# Nanobody substitutions against a transcription initiation factor IIB family protein

A tryptophan at the very end of the chain marked this site on a transcription initiation factor IIB family protein, possibly a single domain of it. The tryptophan closed a proline-rich tail, near helical leucines and an arginine-bearing loop.

Target sequence: MYSARDQVENEEWLAELDRASSRLDVSRQVVSRAGDLFLTHLPDEERSKRAVLAASLYVATLTESERRSQGDVAEAMEVSRLTIQQRWKEILDSTGLEPPSW

Starting nanobody (VHH): QVQLQESGGGLVQPGGSLRLSCIASGRTFSILAMGWFRQVPGKERTFVSGIELDGGITYYVNSVKGRFTISRDRAKNTVYLQMNSLKPEDTAVYYCAAYDLLLGKYYWGQGTQVTVSS

A model of the two together, with the target as the first chain:
């Protein structure tokens, strides 16, 4: 879980999320979910936050049924697709959704 | 909601090759991955190969590594299984599978027979 302090301390990243989500034309439900996932998975290092946010946004598009490809999310978040691929399953695990067993 | 149609099965000699195809249609929005399972009469379906549709990551059961290659045509919503160096133990009904992330379950095709016999 995350605190109100986490929200305040990361408000610039949440603003970046709003901008990227506008570029993807996703709903406020996706934005809200991505923010929750991001704040729940905050990394120790500031330099990792863009990657975690990008992966959180991708997962949010899956959970809210407004799917965007990893490539489109990566473009909107100015990260590589590999950045999302390396992190998204760990974030998905917290949602209760399961990837296939293989 | 999702329909899968396989093709490409048949009878082939040991050492031969076949290429299976599977086209997905319908409401494919939440399909995360597609792949192939196979079943010998009297036994449960077993995993052969799979591919993640967004990341392109591929998976193989050990017994087919180096002989089988899974691939996809994103534009045609189609997945292929190139099967080389076929052995009699590869004989089975091959089923295309699509995994729906939101439902947590598989959709299945009707199956296509692959028979490897001299």
């Amino acid at each position: 879980m995350y605190s109100a302090r986490d929200q305040v301390e990361n408000e610039e990243w949440l603003a970046e999320l709003d901008r990227a989500s506008s570029r993807l034309d996703v709903s406020r439900q996706v934005v809200s979910r991505a923010g929750d996932l991001f704040l729940t998975h905050l990394p120790d290092e500031e330099r990792s936050k863009r990657a975690v946010l990008a992966a959180s946004l991708y997962v949010a598009t899956l959970t809210e049924s407004e799917r965007r490809s990893q490539g489109d999310v990566a473009e909107a978040m100015e990260v590589s697709r590999l950045t999302i691929q390396q992190r998204w399953k760990e974030i998905l695990d917290s949602t209760g959704l399961e990837p296939p067993s293989w | 909601q999702v329909q899968l149609q396989e093709s490409g099965g048949g009878l082939v000699q040991p050492g031969g090759s076949l290429r299976l195809s599977c086209i997905a249609s319908g409401r494919t929005f939440s399909i995360l991955a597609m792949g192939w399972f196979r079943q010998v009469p009297g036994k449960e379906r077993t995993f052969v190969s799979g591919i993640e549709l967004d990341g392109g990551i591929t998976y193989y059961v050990n017994s087919v590594k180096g002989r089988f290659t899974i691939s996809r045509d994103r534009a045609k919503n189609t997945v292929y299984l190139q099967m080389n160096s076929l052995k009699p133990e590869d004989t089975a009904v091959y089923y295309c599978a699509a995994y729906d992330l939101l439902l947590g379950k598989y959709y299945w095709g009707q199956g296509t027979q692959v028979t490897v016999s001299s």

All structures and outcomes here were computed, with a model's assessment of the interface standing in for an assay. Each candidate was built on the incumbent, the best design so far, and compared with it. Substitutions were always in the binder, whose numbering is sequential rather than an antibody scheme.

## Y99S

The Y99S variant was expected to bind far less tightly than the starting design. In CDR3, Y99 had rested against target E98, P99 and P100 and hydrogen-bonded to the E98 backbone. Serine left no reliable model of the complex, probably because it could neither cover the prolines nor reach that backbone.

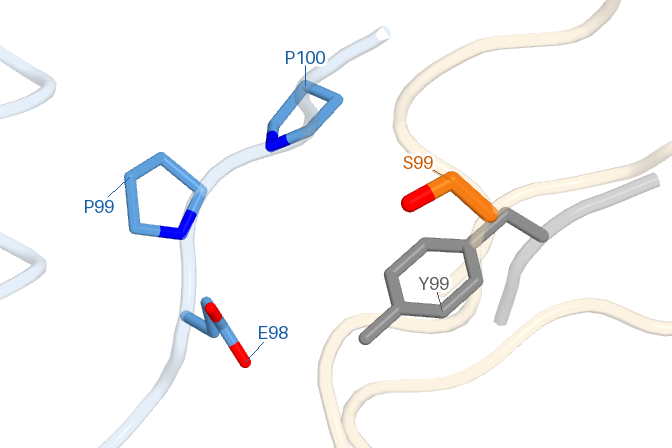
Y99S beside target E98, P99 and P100, with the old side chain gray, the new one orange and target residues blue. Throughout, dashed lines are the polar contacts of just the one model drawn; the discussion ignores those that don't recur across predictions.

## F29L and I31E

F29L and I31E, placed together in the incumbent, shifted predicted binding unfavorably. Both CDR1 positions lost backbone hydrogen bonds to target R67, although binder S30 gained one. The glutamate only grazed R67, so complementary charge yielded no salt bridge. Binder L32 also left target W88 and P99.

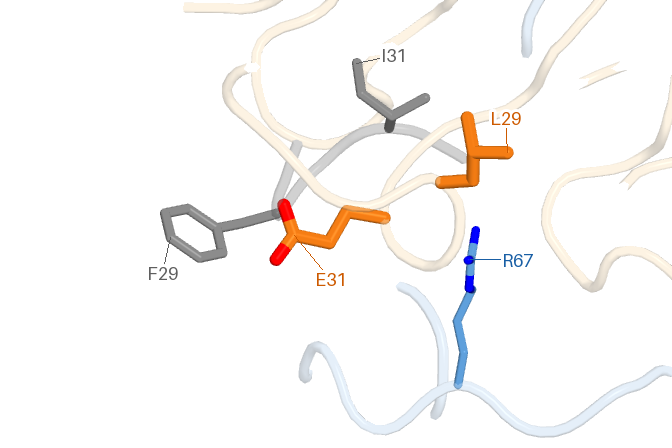
I31E and F29L near target R67, with the old binder laid onto the new pose.

## L32D and A33P

L32D with A33P made predicted binding weaker. In CDR1, L32 had lain against target W88 and P99, and A33 against W102, but the candidate could not be placed with confidence. Lost hydrophobic contact or proline's backbone constraint could have been responsible.

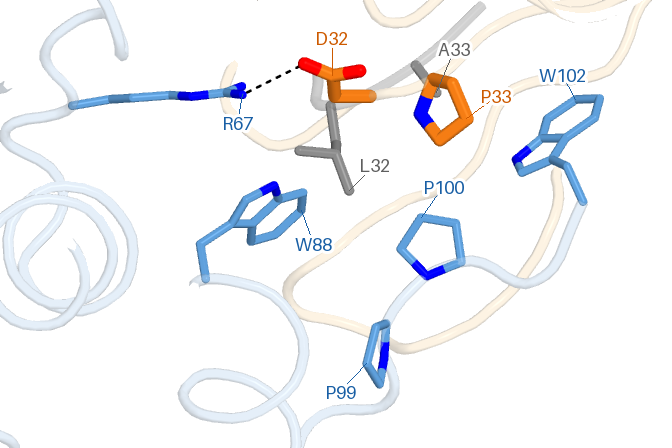
L32D and A33P with target R67, W88, P99, P100 and W102.

## G55Q and L101R

The G55Q/L101R variant was modelled as a much weaker binder than the incumbent, and its placement was uncertain. G55 in CDR2 had only skirted target Q70 and R81, whereas L101 in CDR3 had nestled among target L62, L92 and L97. A charge among those leucines was the likelier problem, though the pairing left this unproven.

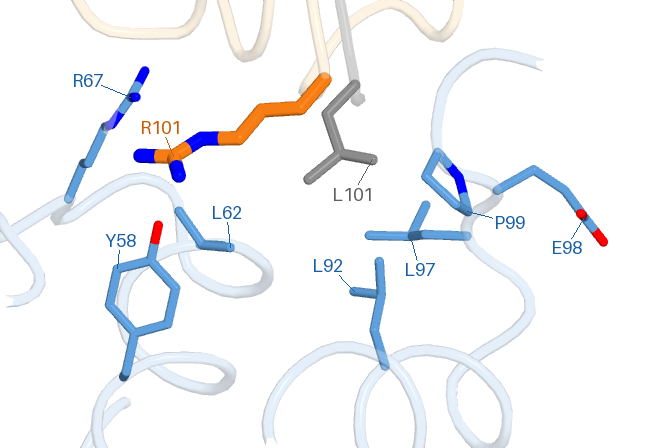
L101R laid onto the earlier pose, with target Y58, L62, R67, L92 and L97 among the residues drawn.

## F29T and L32D

The F29T/L32D variant was expected to bind more tightly and became the incumbent. D32 exchanged leucine's contacts with target W88 and P99 for a salt bridge to R67. Binder positions 29 and 31 lost their backbone bonds to R67, while binder D54 gained a hydrogen bond to the target Q70 backbone. Aspartate could therefore be accommodated at 32, casting suspicion on A33P in the earlier pair.

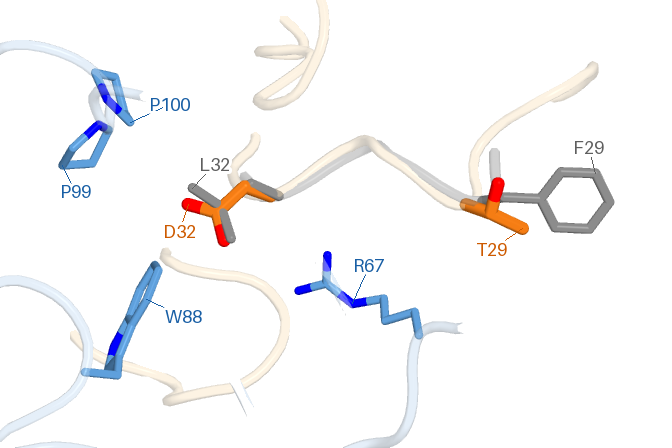
L32D and F29T with target R67, W88, P99 and P100.

## D54L

D54L shifted predicted binding sharply for the worse, leaving no dependable pose. In CDR2, D54 had hydrogen-bonded to target Y58 and the Q70 backbone while sitting against S69. Leucine is similar in size but its side chain cannot hydrogen-bond, which suggested that this spot needed polarity.

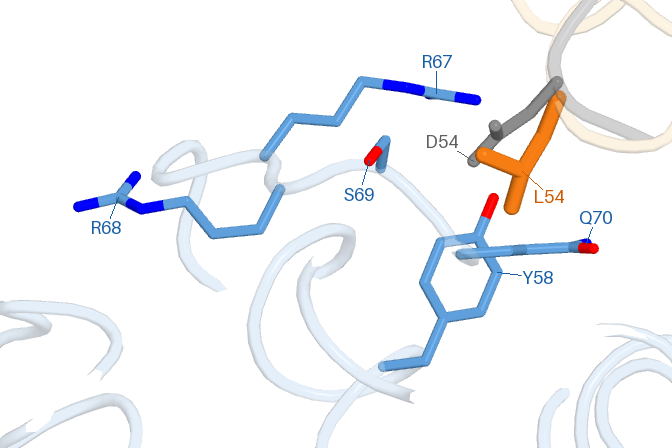
D54L laid onto the earlier pose, near target Y58, R67, S69 and Q70.

## L101W

L101W made modelled binding weaker. The tryptophan kept target L62, reached W88, P99 and P100, and formed a backbone-to-backbone bond with E98, but gave up L92 and L97. Binder E52 also lost its bond to target Q85. The ring seemed too bulky to settle where leucine had.

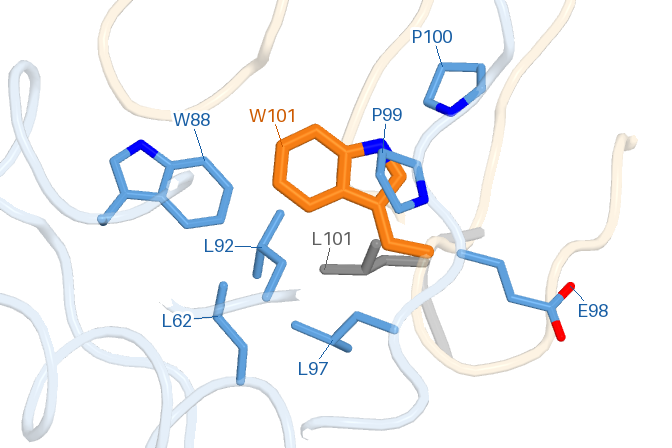
L101W among target L62, W88, L92, L97 and E98 to P100.

## S30I and L101I

The S30I/L101I variant was a stronger predicted binder and replaced the incumbent. I101 retained all the leucine's partners and added target W88 and P99, suggesting that its branched shape fitted better. In CDR1, I30 made a backbone hydrogen bond to target R67 where serine had lacked stable contact. Binder D100 also gained a salt bridge to R67. Neither substitution could be credited alone.

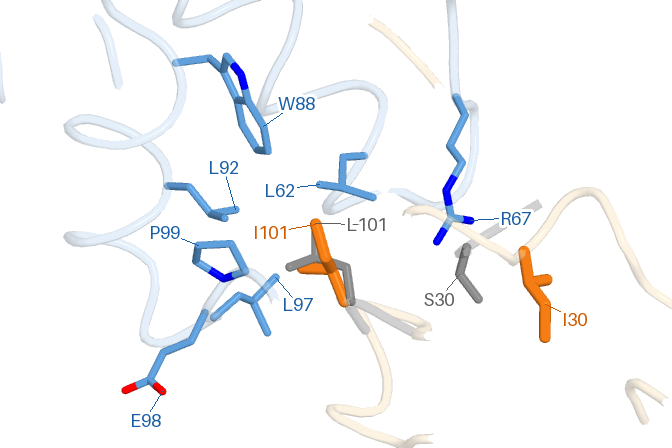
L101I and S30I with target residues including L62, R67, W88, L92, L97 and P99.

## L53W

The L53W variant was expected to bind more tightly, and it too was carried forward. Neither leucine nor tryptophan at this CDR2 position touched the target consistently, so contacts did not explain the gain. An effect on loop shape was one possibility.

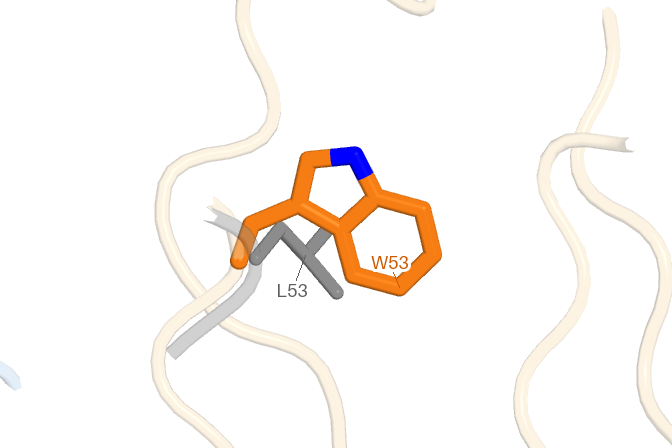
L53W, with no target residue near enough to be drawn.

## A33D and Y106P

A33D and Y106P together shifted predicted binding very unfavorably, and no convincing complex emerged. Binder A33 had touched target P100, and Y106 in CDR3 had leaned on target W102. The pair put a charge beside the nonpolar tail and removed an aromatic partner for it, and either could have done the damage.

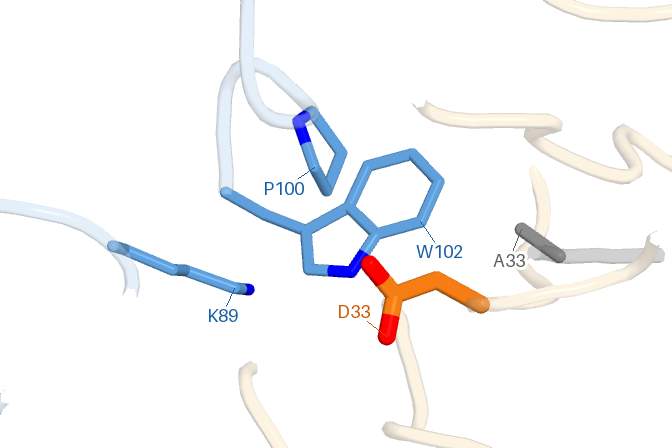
A33D near target K89, P100 and W102.

## D54E

D54E made predicted binding much weaker. Glutamate preserved the charge and the contacts with target S69 and Q70, but lost the hydrogen bond to Y58. Binder A33 and I101 also slipped off target P100 and L62, respectively. The extra methylene apparently upset the fit, so polarity alone was insufficient.

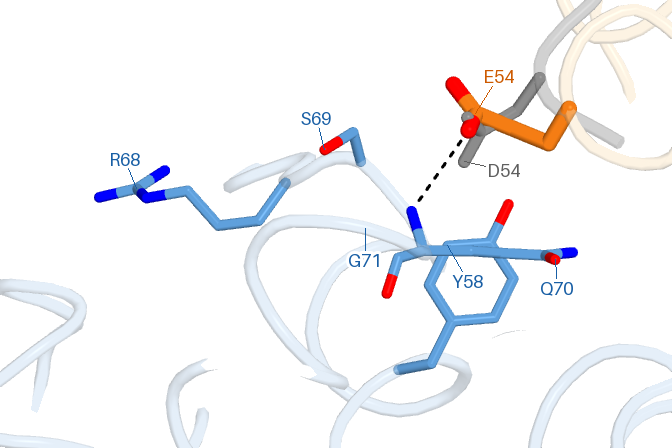
D54E beside target Y58, R68, S69, Q70 and G71.

## D32L and D54V

The D32L/D54V variant was a far weaker binder in the model, with no trustworthy placement. Neither hydrophobic side chain could reproduce the D32 salt bridge to target R67 or the D54 bonds to target Y58 and Q70. Leucine at 32 had supported a complex in the starting design, so D54V was the stronger suspect.

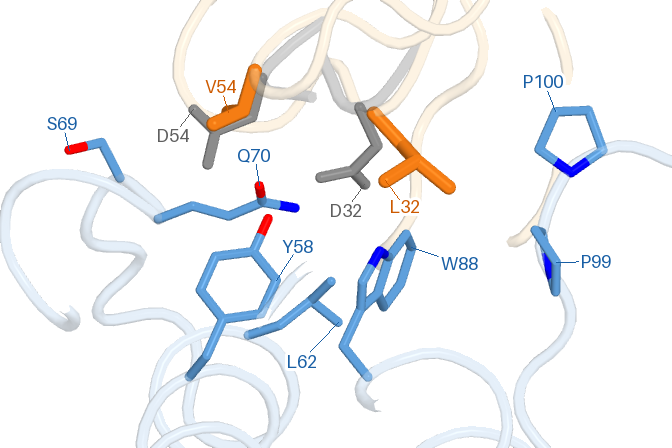
D54V and D32L laid onto the earlier pose, with target residues including Y58, S69, Q70, W88 and P99.

## I51R

The I51R variant was expected to bind less tightly than the incumbent. Both old and new residues at this CDR2 position merely brushed target W102, and the contacts offered no clear cause. Arginine may have disturbed the nanobody's own packing.

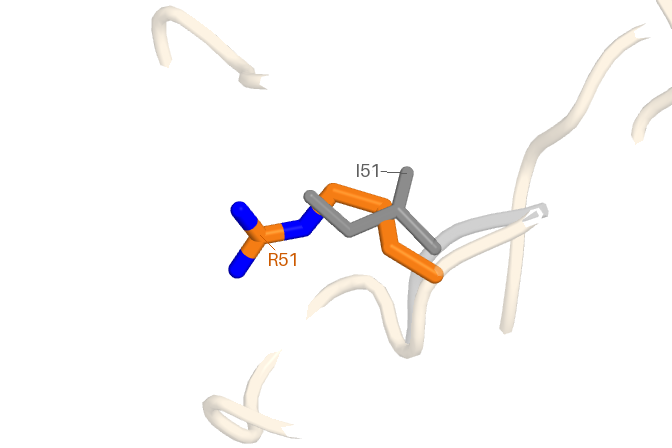
I51R, with no target residue within drawing range.

## Y59F

Y59F left predicted binding about where it was, and the incumbent was retained. The CDR2 ring still lay against target W102, but removing its hydroxyl ended the hydrogen bond to target K89. That bond appeared dispensable, perhaps because binder E52 already paired with the lysine.

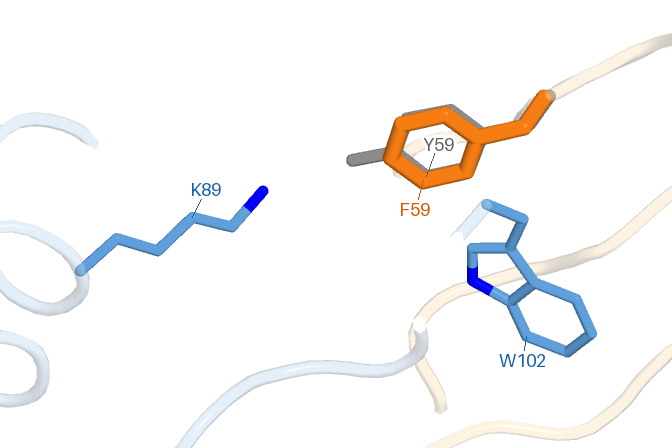
Y59F with target K89 and W102.

## T29S and I30S

T29S with I30S made modelled binding much weaker. The backbone bond to target R67 moved from binder position 30 to 29, and the R67 salt bridge passed from binder D32 to D54. D54 in turn lost target S69 and the Q70 backbone. The smaller side chains may have let CDR1 shift, rearranging this polar network.

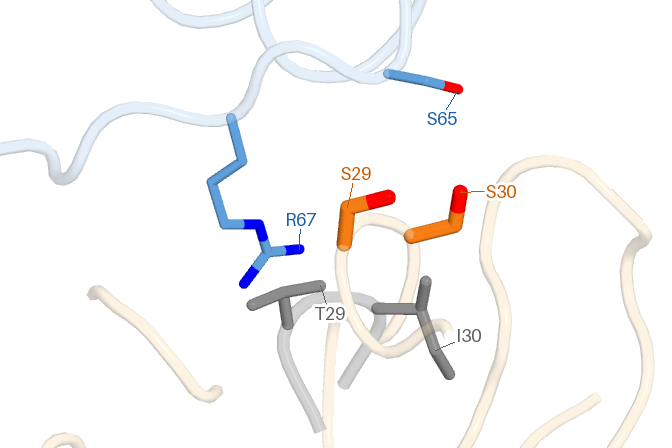
T29S and I30S near target S65 and R67.

## G35I and I51V

The G35I/I51V variant was a much weaker predicted binder. I35 in CDR1 pressed against target W102, which glycine had scarcely met, while V51 had no lasting target contact. Crowding of the tryptophan or altered packing within the nanobody could have outweighed the added contact.

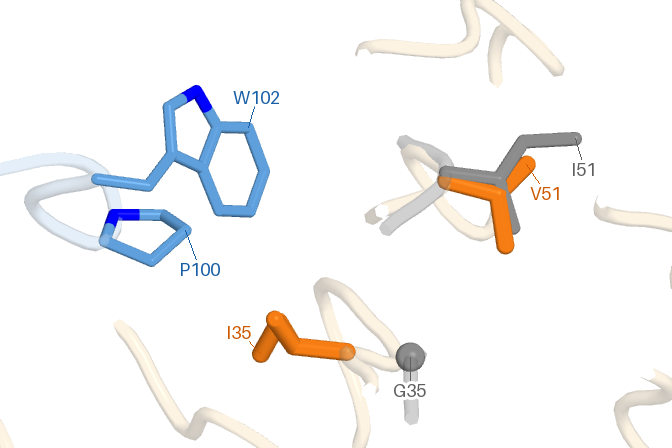
G35I and I51V with target P100 and W102.

## T29F

The T29F variant was expected to bind about as well as the incumbent, which stayed in place. Like threonine, the restored phenylalanine made only glancing contact with target R67. This hinted that L32D had supplied the earlier F29T/L32D gain, although the background had since changed.

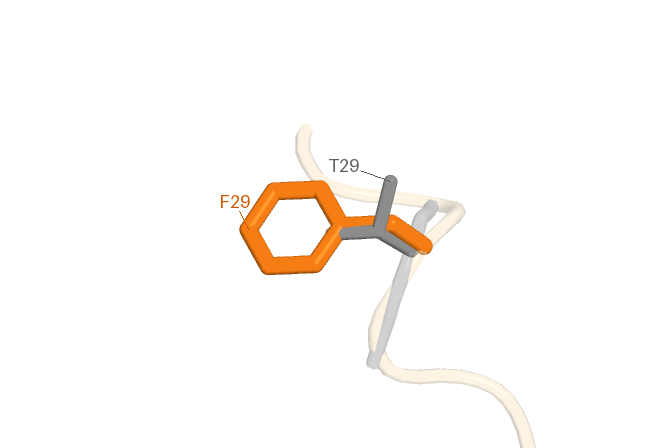
T29F, with no target residue close enough to appear.

## I30Y and L102Y

I30Y and L102Y together shifted predicted binding strongly for the worse. Y30 touched target S65 but lost the backbone bond to R67. In CDR3, Y102 gave up leucine's close fit against target T63 and S65. Binder D100 lost its R67 salt bridge and D54 its Q70 backbone bond, suggesting that one or both rings were too large for this edge of the site.

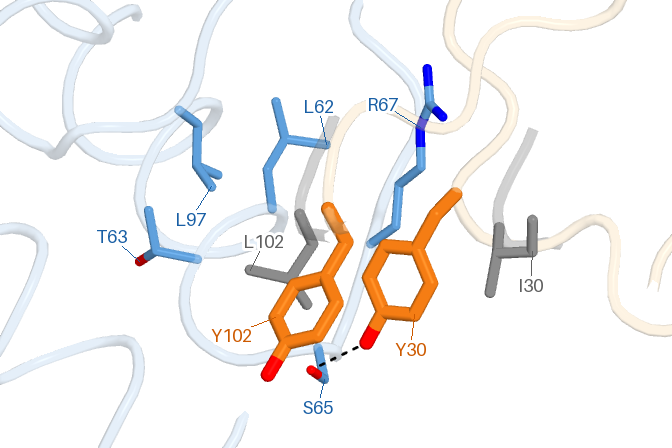
L102Y and I30Y with target L62, T63, S65, R67 and L97.

## The resulting design and the target's preferences

The best design carried F29T, S30I, L32D, L53W and L101I. It had a confidently modelled interface and was predicted to bind far better than the starting nanobody.

Final sequence: QVQLQESGGGLVQPGGSLRLSCIASGRTTIIDAMGWFRQVPGKERTFVSGIEWDGGITYYVNSVKGRFTISRDRAKNTVYLQMNSLKPEDTAVYYCAAYDILLGKYYWGQGTQVTVSS

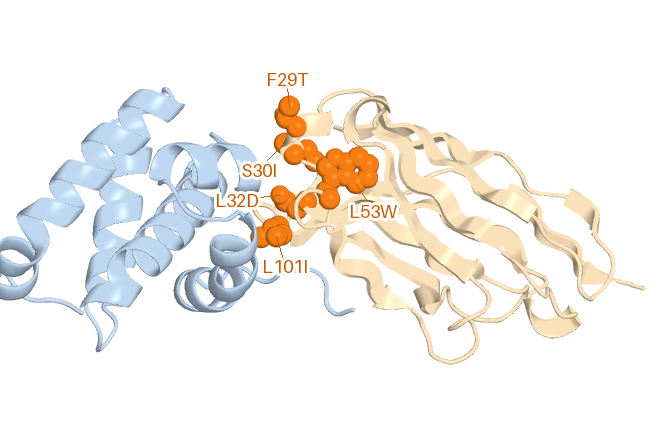
The final complex, with the target pale blue, the binder pale orange and side chains that differ from the start as orange spheres.

The predictions favored a medium-sized aliphatic residue at binder position 101, where isoleucine met target L62, W88, L92, L97 and P99. They also favored aromatic cover for the tail: binder Y99 lay on the prolines, while binder F37, F47, Y59 and Y106 surrounded target W102. Phenylalanine served equally well at 59.

On the polar side, the predictions favored aspartate specifically at binder 54, facing target Y58 and the Q70 backbone. The preferred arrangement held target R67 with binder D32, D100 and the I30 backbone, and target Q85 and K89 with binder E52. Tryptophan was favored at binder 53 for reasons that remained unclear.

The substitutions to avoid, by these predictions, were serine at binder 99, tryptophan at 101, arginine at 51, and longer or nonpolar residues at 54. Evidence from pairs alone also argued against arginine at 101, tyrosine at 30 or 102, proline at 106, and replacing the small A33 and G35.